Editing a nanobody against the UPF0235 protein X474_01765

The target is the bacterial UPF0235 protein X474_01765: MLELKPSADGVSFAVKVTPRASKDSLNGVVEGVLKIRLNAPPVDGAANKALVRFLAKTLNTSKSRVKIISGEKSRQKRIKVSGITPEEVKKGLGV

The starting binder is a 124-residue nanobody: QVQLQESGGGLVQPGGSLRLSCAASGRILSEFRTGWFRQAPGKGREFVASIVGDDDDTDYTDSVKGRFTISRDNAKNTMYLQMNNLKPEDTATYYCARIKPGARDYSASNADHWGQGTQVTVSS

Predicted structure:
Amino acid sequence: MLELKPSADGVSFAVKVTPRASKDSLNGVVEGVLKIRLNAPPVDGAANKALVRFLAKTLNTSKSRVKIISGEKSRQKRIKVSGITPEEVKKGLGV
Amino acid sequence: QVQLQESGGGLVQPGGSLRLSCAASGRILSEFRTGWFRQAPGKGREFVASIVGDDDDTDYTDSVKGRFTISRDNAKNTMYLQMNNLKPEDTATYYCARIKPGARDYSASNADHWGQGTQVTVSS
């Protein structure tokens, strides 16, 4: 089960990113961490932009409401989405 | 408090064009996916088109692809639906609405902040 940490203005959760995939996709949850495959090179800026765009599209929200709050240079990152509930995140991510 | 208001409906001939407007208050257009739905007499509300503002990421129901274009203007805080080559089956009340965050499809139950609607009638 994805570990979600609610706050006053949103929800945060951990992701693990695999770059150089054939398409952007959700790849399940392992030990509370959401696995994501991205069609992006493993260059920090490109992968991070693809991650934010993918999550924003998946959750029907703007990219400005999706932030990488830690792990910008790591495959394991913490994401915060503003203005969303844990229930909405679970629904949108299928978890 | 109403955040979305539709306008621009009317009576048009088949093959004609019409542009609908959805005036917004607050940040609903800039922060969320929003879109157009329509309801023909005796039917439920069905999805027409959606847009999320950052990248102009759009979706359309198949029956309107190539004929309808959704857009928005941030300076006017307004979403639009340009409807070209209108057909009698496009006759409906058109609504703008927010697509709920986390929605997995465009069913009407996954939309909220509905406007009051504007009538589009396409008659020969």

The site centers on the target's Asn60–Thr61–Ser62 loop and the helical residues around it. The nanobody's CDR1 lies along that loop, its acidic CDR2 faces target Lys57 and Lys63, and CDR3 reaches toward target Glu88 and Lys91. All structures and binding effects here are computed, and none is measured.

Numbering is sequential along each chain, without an antibody scheme. Each variant is built on the best design so far, called the reference.

Q: In CDR3, Gly102 makes backbone hydrogen bonds with target Leu59 and Gly92, and Arg104 rests on target Lys91. How does Gly102 to Lys with Arg104 to Tyr compare with the reference in predicted affinity?

A: It falls far short. No reliable pose emerges, and the two edits' effects cannot be separated.

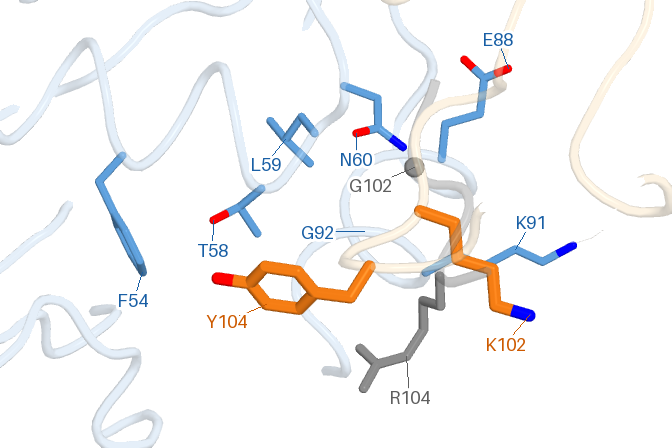
Gly102 to Lys and Arg104 to Tyr near target Leu59, Lys91 and Gly92, with old side chains gray, new ones orange and target residues blue. The close-ups each come from a single predicted structure, whose polar contacts are dashed; the text follows the consensus of the predictions, so the two can differ.

Q: Val52 in CDR2 only grazes target Thr61 and Ser62. Is predicted binding impaired by Val52 to Thr?

A: No, it's preserved, and the reference stays. Threonine, similar in size, makes no consistent contact, so probably little is gained or lost.

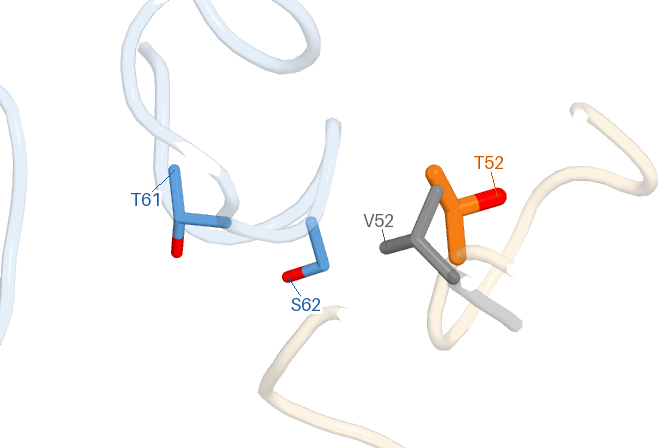
Val52 to Thr, with target Thr61 and Ser62.

Q: Nearby, Asp54 lies against target Ser62 and Lys63 and hydrogen-bonds to the latter's backbone. Does Asp54 to Trp with Val52 to Ser tighten the modelled hold?

A: Seemingly not; the grip loosens greatly. The pose is uncertain, though a bulky ring may fit poorly where the small aspartate sat.

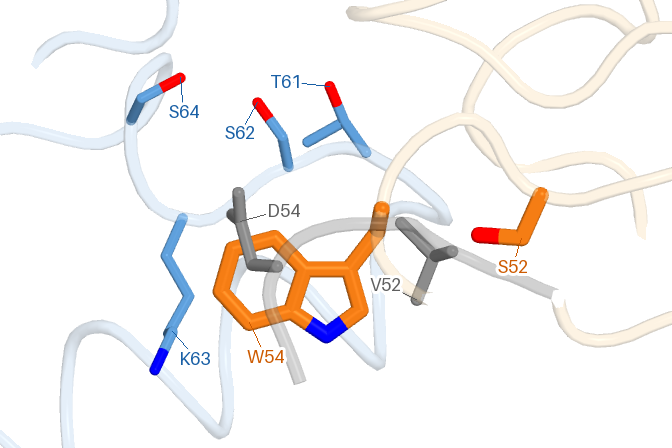
Asp54 to Trp and Val52 to Ser, with target Thr61 through Ser64.

Q: How does Asp54 to Phe alone, replacing that same hydrogen-bonding side chain, compare in predicted affinity?

A: It falls short. The ring meets target Ala56, Lys57 and Lys63 but cannot make the hydrogen bond. In CDR1, Glu31 and Arg33 also lose hydrogen bonds to target Thr61 and Asn60, respectively. The added packing apparently fails to repay these polar losses.

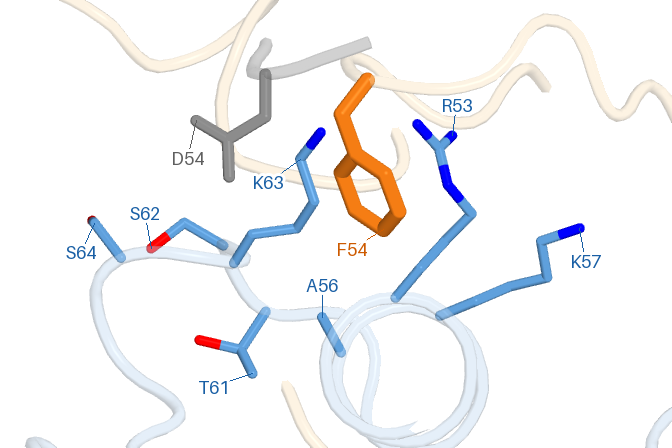
Asp54 to Phe, with target Ala56, Lys57, Ser62 and Lys63.

Q: Arg33 holds target Asn60 through packing and hydrogen bonds, while CDR2's Asp57 forms a salt bridge with target Lys57. Is predicted binding impaired by Arg33 to Asn with Asp57 to Glu?

A: Yes, severely, and the binder cannot be placed with confidence. Glutamate keeps the charge, which casts suspicion on the lost arginine, but neither edit is isolated.

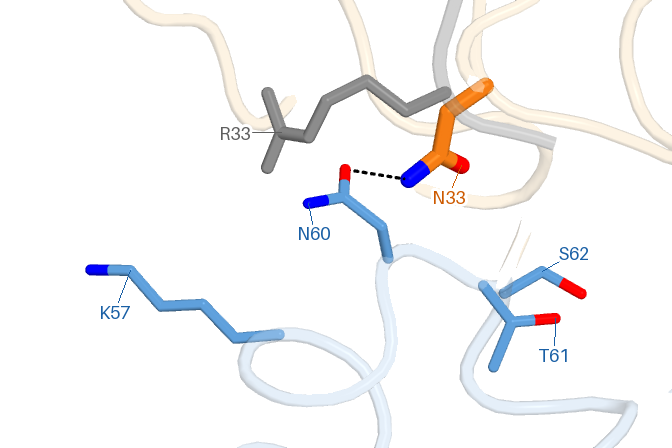
Arg33 to Asn, with target Lys57, Asn60, Thr61 and Ser62.

Q: Glu31 hydrogen-bonds through its backbone to target Thr61 and Ser62 and leans on target Arg65. Does Glu31 to Gly, paired with Asp54 to Phe beside target Lys63, tighten the modelled hold?

A: Seemingly not; the grip loosens, and no dependable pose appears. The phenylalanine is unfavorable alone, so glycine's part is unclear.

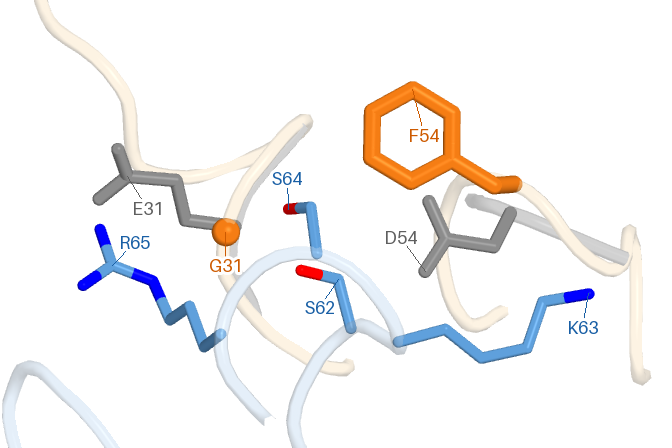
Glu31 to Gly and Asp54 to Phe, with target Ser62 through Arg65.

Q: Like Arg33, CDR3's Ile99 touches target Asn60. How does Arg33 to Ala with Ile99 to Pro compare in predicted affinity?

A: It falls far short, with the pose unresolved. Trimming both side chains may leave Asn60 poorly held, and proline could also distort CDR3.

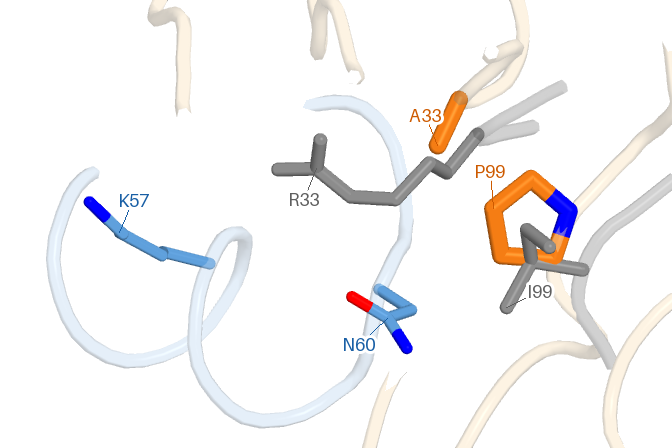
Arg33 to Ala and Ile99 to Pro, with target Lys57 and Asn60.

Q: Is predicted binding impaired by Gly102 to Ala, where the binder's backbone pairs with target Leu59 and Gly92?

A: No, it's preserved, and the reference stays. Alanine gives up those bonds to rest on target Glu88 and Lys91, and binder Asn110 loses its bond to Lys91. Meanwhile, the backbones of binder Lys100 and Pro101 gain hydrogen bonds to target Asn60, plausibly an even trade.

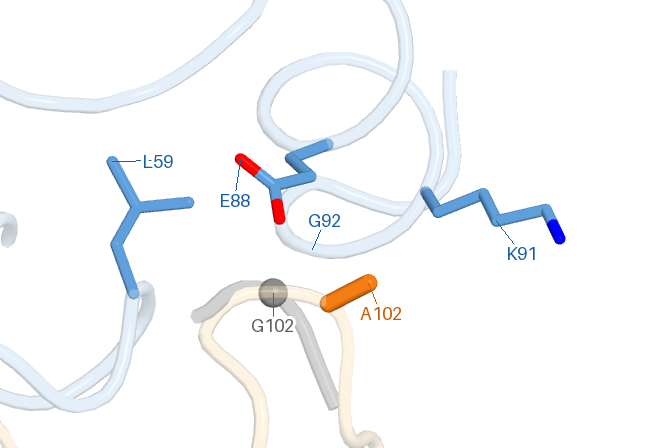
Gly102 to Ala, with target Leu59, Glu88, Lys91 and Gly92.

Q: Does Gly102 to Asn, at that same backbone contact, tighten the modelled hold?

A: Seemingly not; the grip loosens. With no trustworthy pose, the contacts cannot explain why asparagine fares worse than alanine.

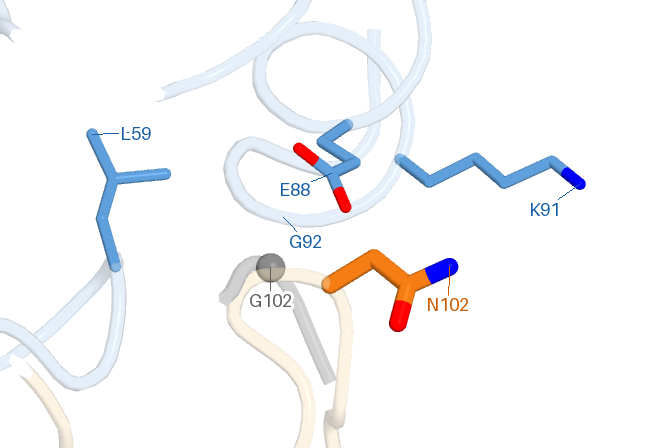
Gly102 to Asn, with target Leu59, Glu88, Lys91 and Gly92.

Q: Asp54 bonds to the backbone of target Lys63, and Ile99 sits against target Asn60. How does Asp54 to Ser with Ile99 to Trp compare in predicted affinity?

A: It falls far short and yields no clear placement. Serine lacks aspartate's charge and reach, and tryptophan may crowd Asn60; either could be responsible.

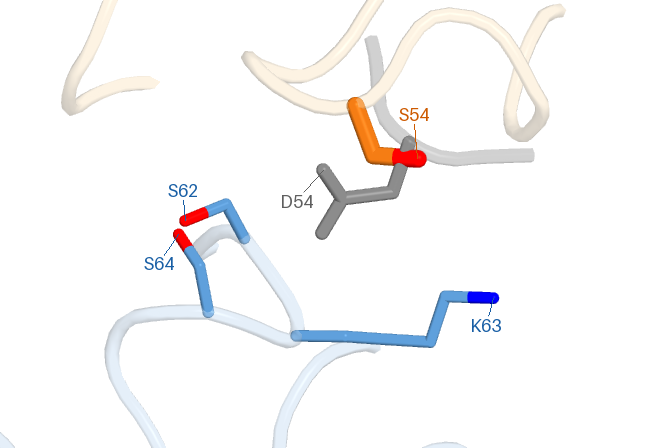
Asp54 to Ser, with target Ser62, Lys63 and Ser64.

Q: Pro101 in CDR3 nestles against target Ile84 and Glu88. Is predicted binding impaired by Pro101 to Tyr?

A: Yes, impaired. Tyrosine keeps those partners, touches target Gly83 and hydrogen-bonds to target Thr61, but binder Gly102 loses its backbone bonds. The ring may displace CDR3 without the compensating Asn60 bonds seen with Gly102 to Ala.

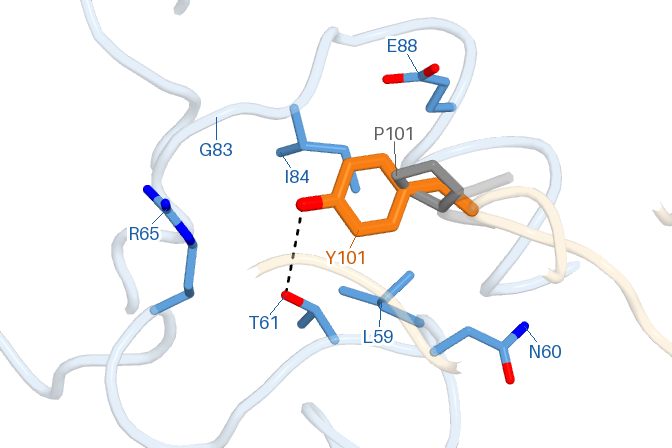
Pro101 to Tyr, with target Thr61, Gly83, Ile84 and Glu88.

Q: Does Asp54 to Pro, next to target Ser62 and Lys63, tighten the modelled hold?

A: Seemingly not; the grip loosens and the pose is doubtful. Every replacement tried here removes the carboxylate, suggesting that this group matters.

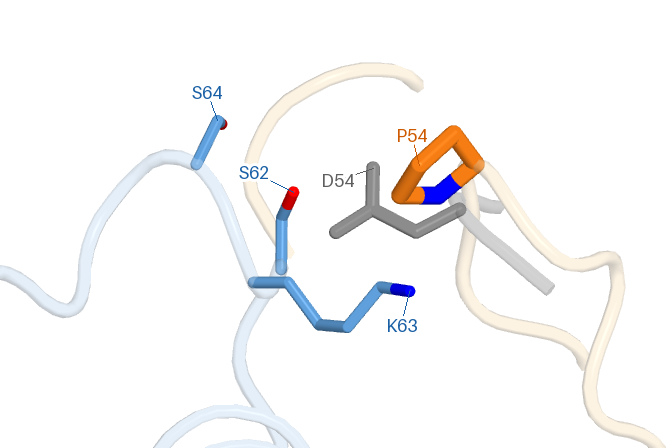
Asp54 to Pro, with target Ser62, Lys63 and Ser64.

Q: How does Arg33 to Tyr, at the contact with target Asn60, compare in predicted affinity?

A: It falls short, without a convincing pose. This single edit suggests that arginine's long, flexible hydrogen-bond donor suits Asn60 in a way a rigid ring does not.

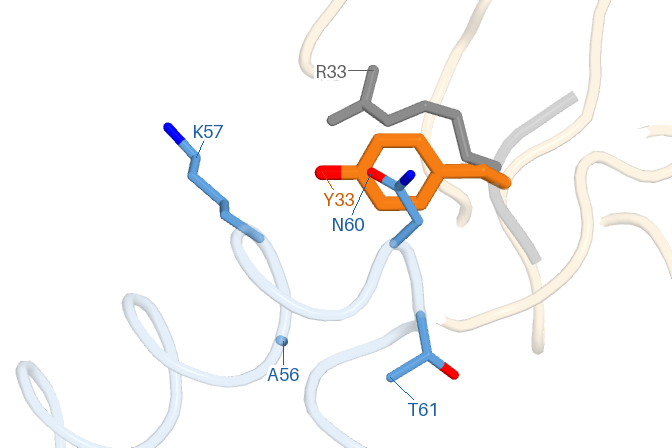
Arg33 to Tyr, with target Ala56, Lys57, Asn60 and Thr61.

Q: Val52 still only brushes target Thr61 and Ser62. Is predicted binding impaired by Val52 to Leu?

A: Not at all; it's greatly enhanced, and this variant becomes the reference. Leucine reaches target Lys57 and Asn60, likely filling space that valine and threonine are too short to occupy. Binder Asp54 adds a backbone hydrogen bond to target Lys63, and binder Asp55 now meets target Arg53.

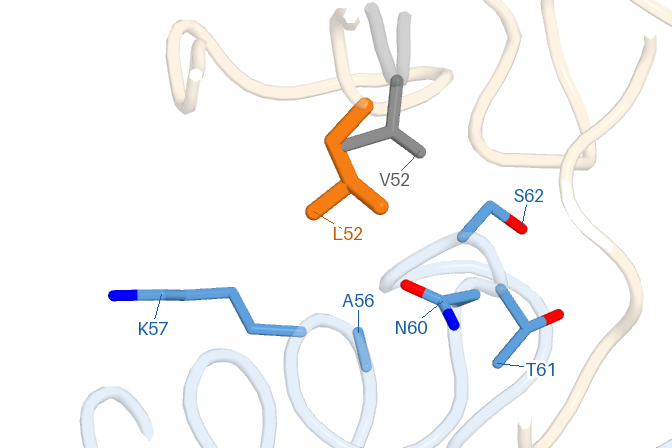
Val52 to Leu, with target Ala56, Lys57 and Asn60 through Ser62.

Q: With Leu52 in place, Pro101 rests on target Ile84 and Glu88, and Gly102 bonds to the backbone of target Leu59 and Gly92. Does Pro101 to Ser with Gly102 to Glu tighten the modelled hold?

A: Seemingly yes, and both edits carry forward. Serine hydrogen-bonds to the Leu59 backbone, and its own backbone, like binder Lys100's, bonds to target Asn60. Glutamate lies against target Lys91 and Glu88, despite sharing the latter's charge. Binder Arg104 gains contact with target Gly94, while Asp54's added bond and Asn110's bond to Lys91 disappear. The new polar network may outweigh these costs, though neither edit is tested alone.

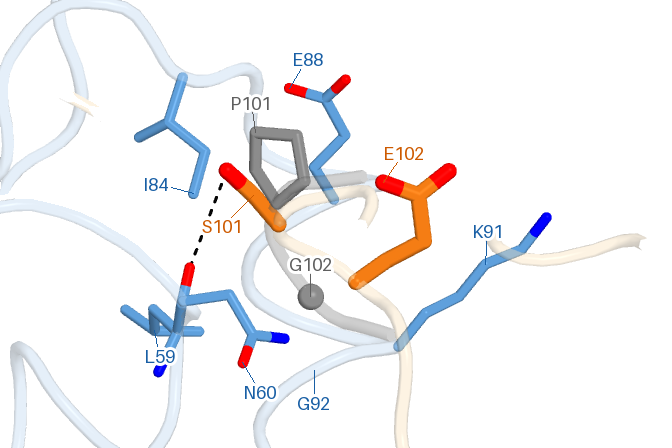
Pro101 to Ser and Gly102 to Glu, with target Leu59, Asn60, Ile84, Glu88 and Lys91.

Q: Glu31 now has a salt bridge with target Arg65 alongside its backbone bonds, while Phe32 skims target Asn60, Thr61 and Arg65. How does Glu31 to Asp with Phe32 to His compare in predicted affinity?

A: It outperforms the reference, and both edits are kept. Their own contacts are essentially unchanged and don't explain the gain. Binder Leu52 picks up target Ala56 and Ile99 gains contact with target Asn60, perhaps reflecting a subtle reseating.

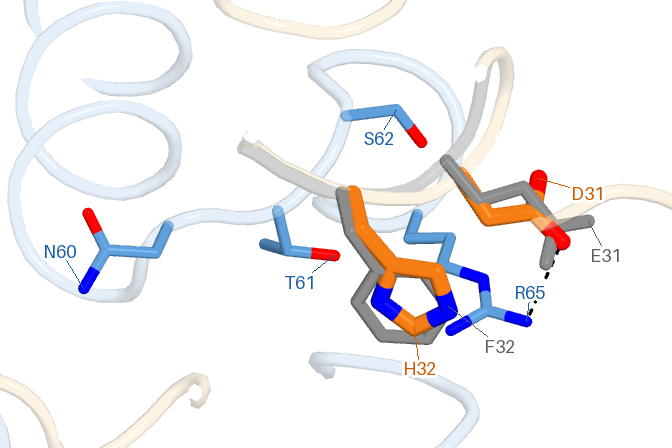
Glu31 to Asp and Phe32 to His, with target Asn60, Thr61, Ser62 and Arg65.

The best design overall combines Glu31 to Asp, Phe32 to His, Val52 to Leu, Pro101 to Ser and Gly102 to Glu. It has a confidently modelled interface and is predicted to bind far better than the start.

Its sequence is: QVQLQESGGGLVQPGGSLRLSCAASGRILSDHRTGWFRQAPGKGREFVASILGDDDDTDYTDSVKGRFTISRDNAKNTMYLQMNNLKPEDTATYYCARIKSEARDYSASNADHWGQGTQVTVSS

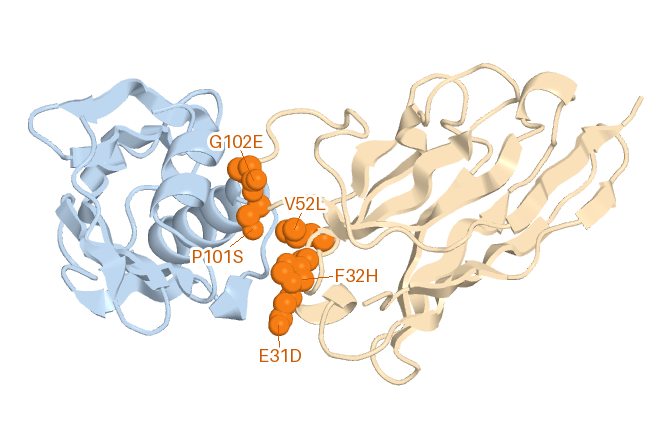
The whole final complex, target pale blue and binder pale orange, with side chains that differ from the start as orange spheres.

The predictions favor a binder that surrounds target Asn60, using Arg33, Ile99 and hydrogen bonds from the CDR3 backbone. The clearest single gain is leucine at binder position 52, a hydrophobic side chain long enough to reach target Ala56, Lys57 and Asn60.

Around that center, they favor acids facing the target's basic residues. Binder Asp31 pairs with Arg65, Asp55 with Arg53 and Lys63, Asp56 with Arg53, and Asp57 with Lys57, while Asp54 bonds to the target backbone at Lys63 and Ser64. In CDR3, a small polar Ser101 is favored together with Glu102.

They disfavor replacing Arg33 or Asp54, or putting tyrosine at 101 or asparagine at 102. Extra aromatic bulk at the interface never helps in these models, even where it adds contacts.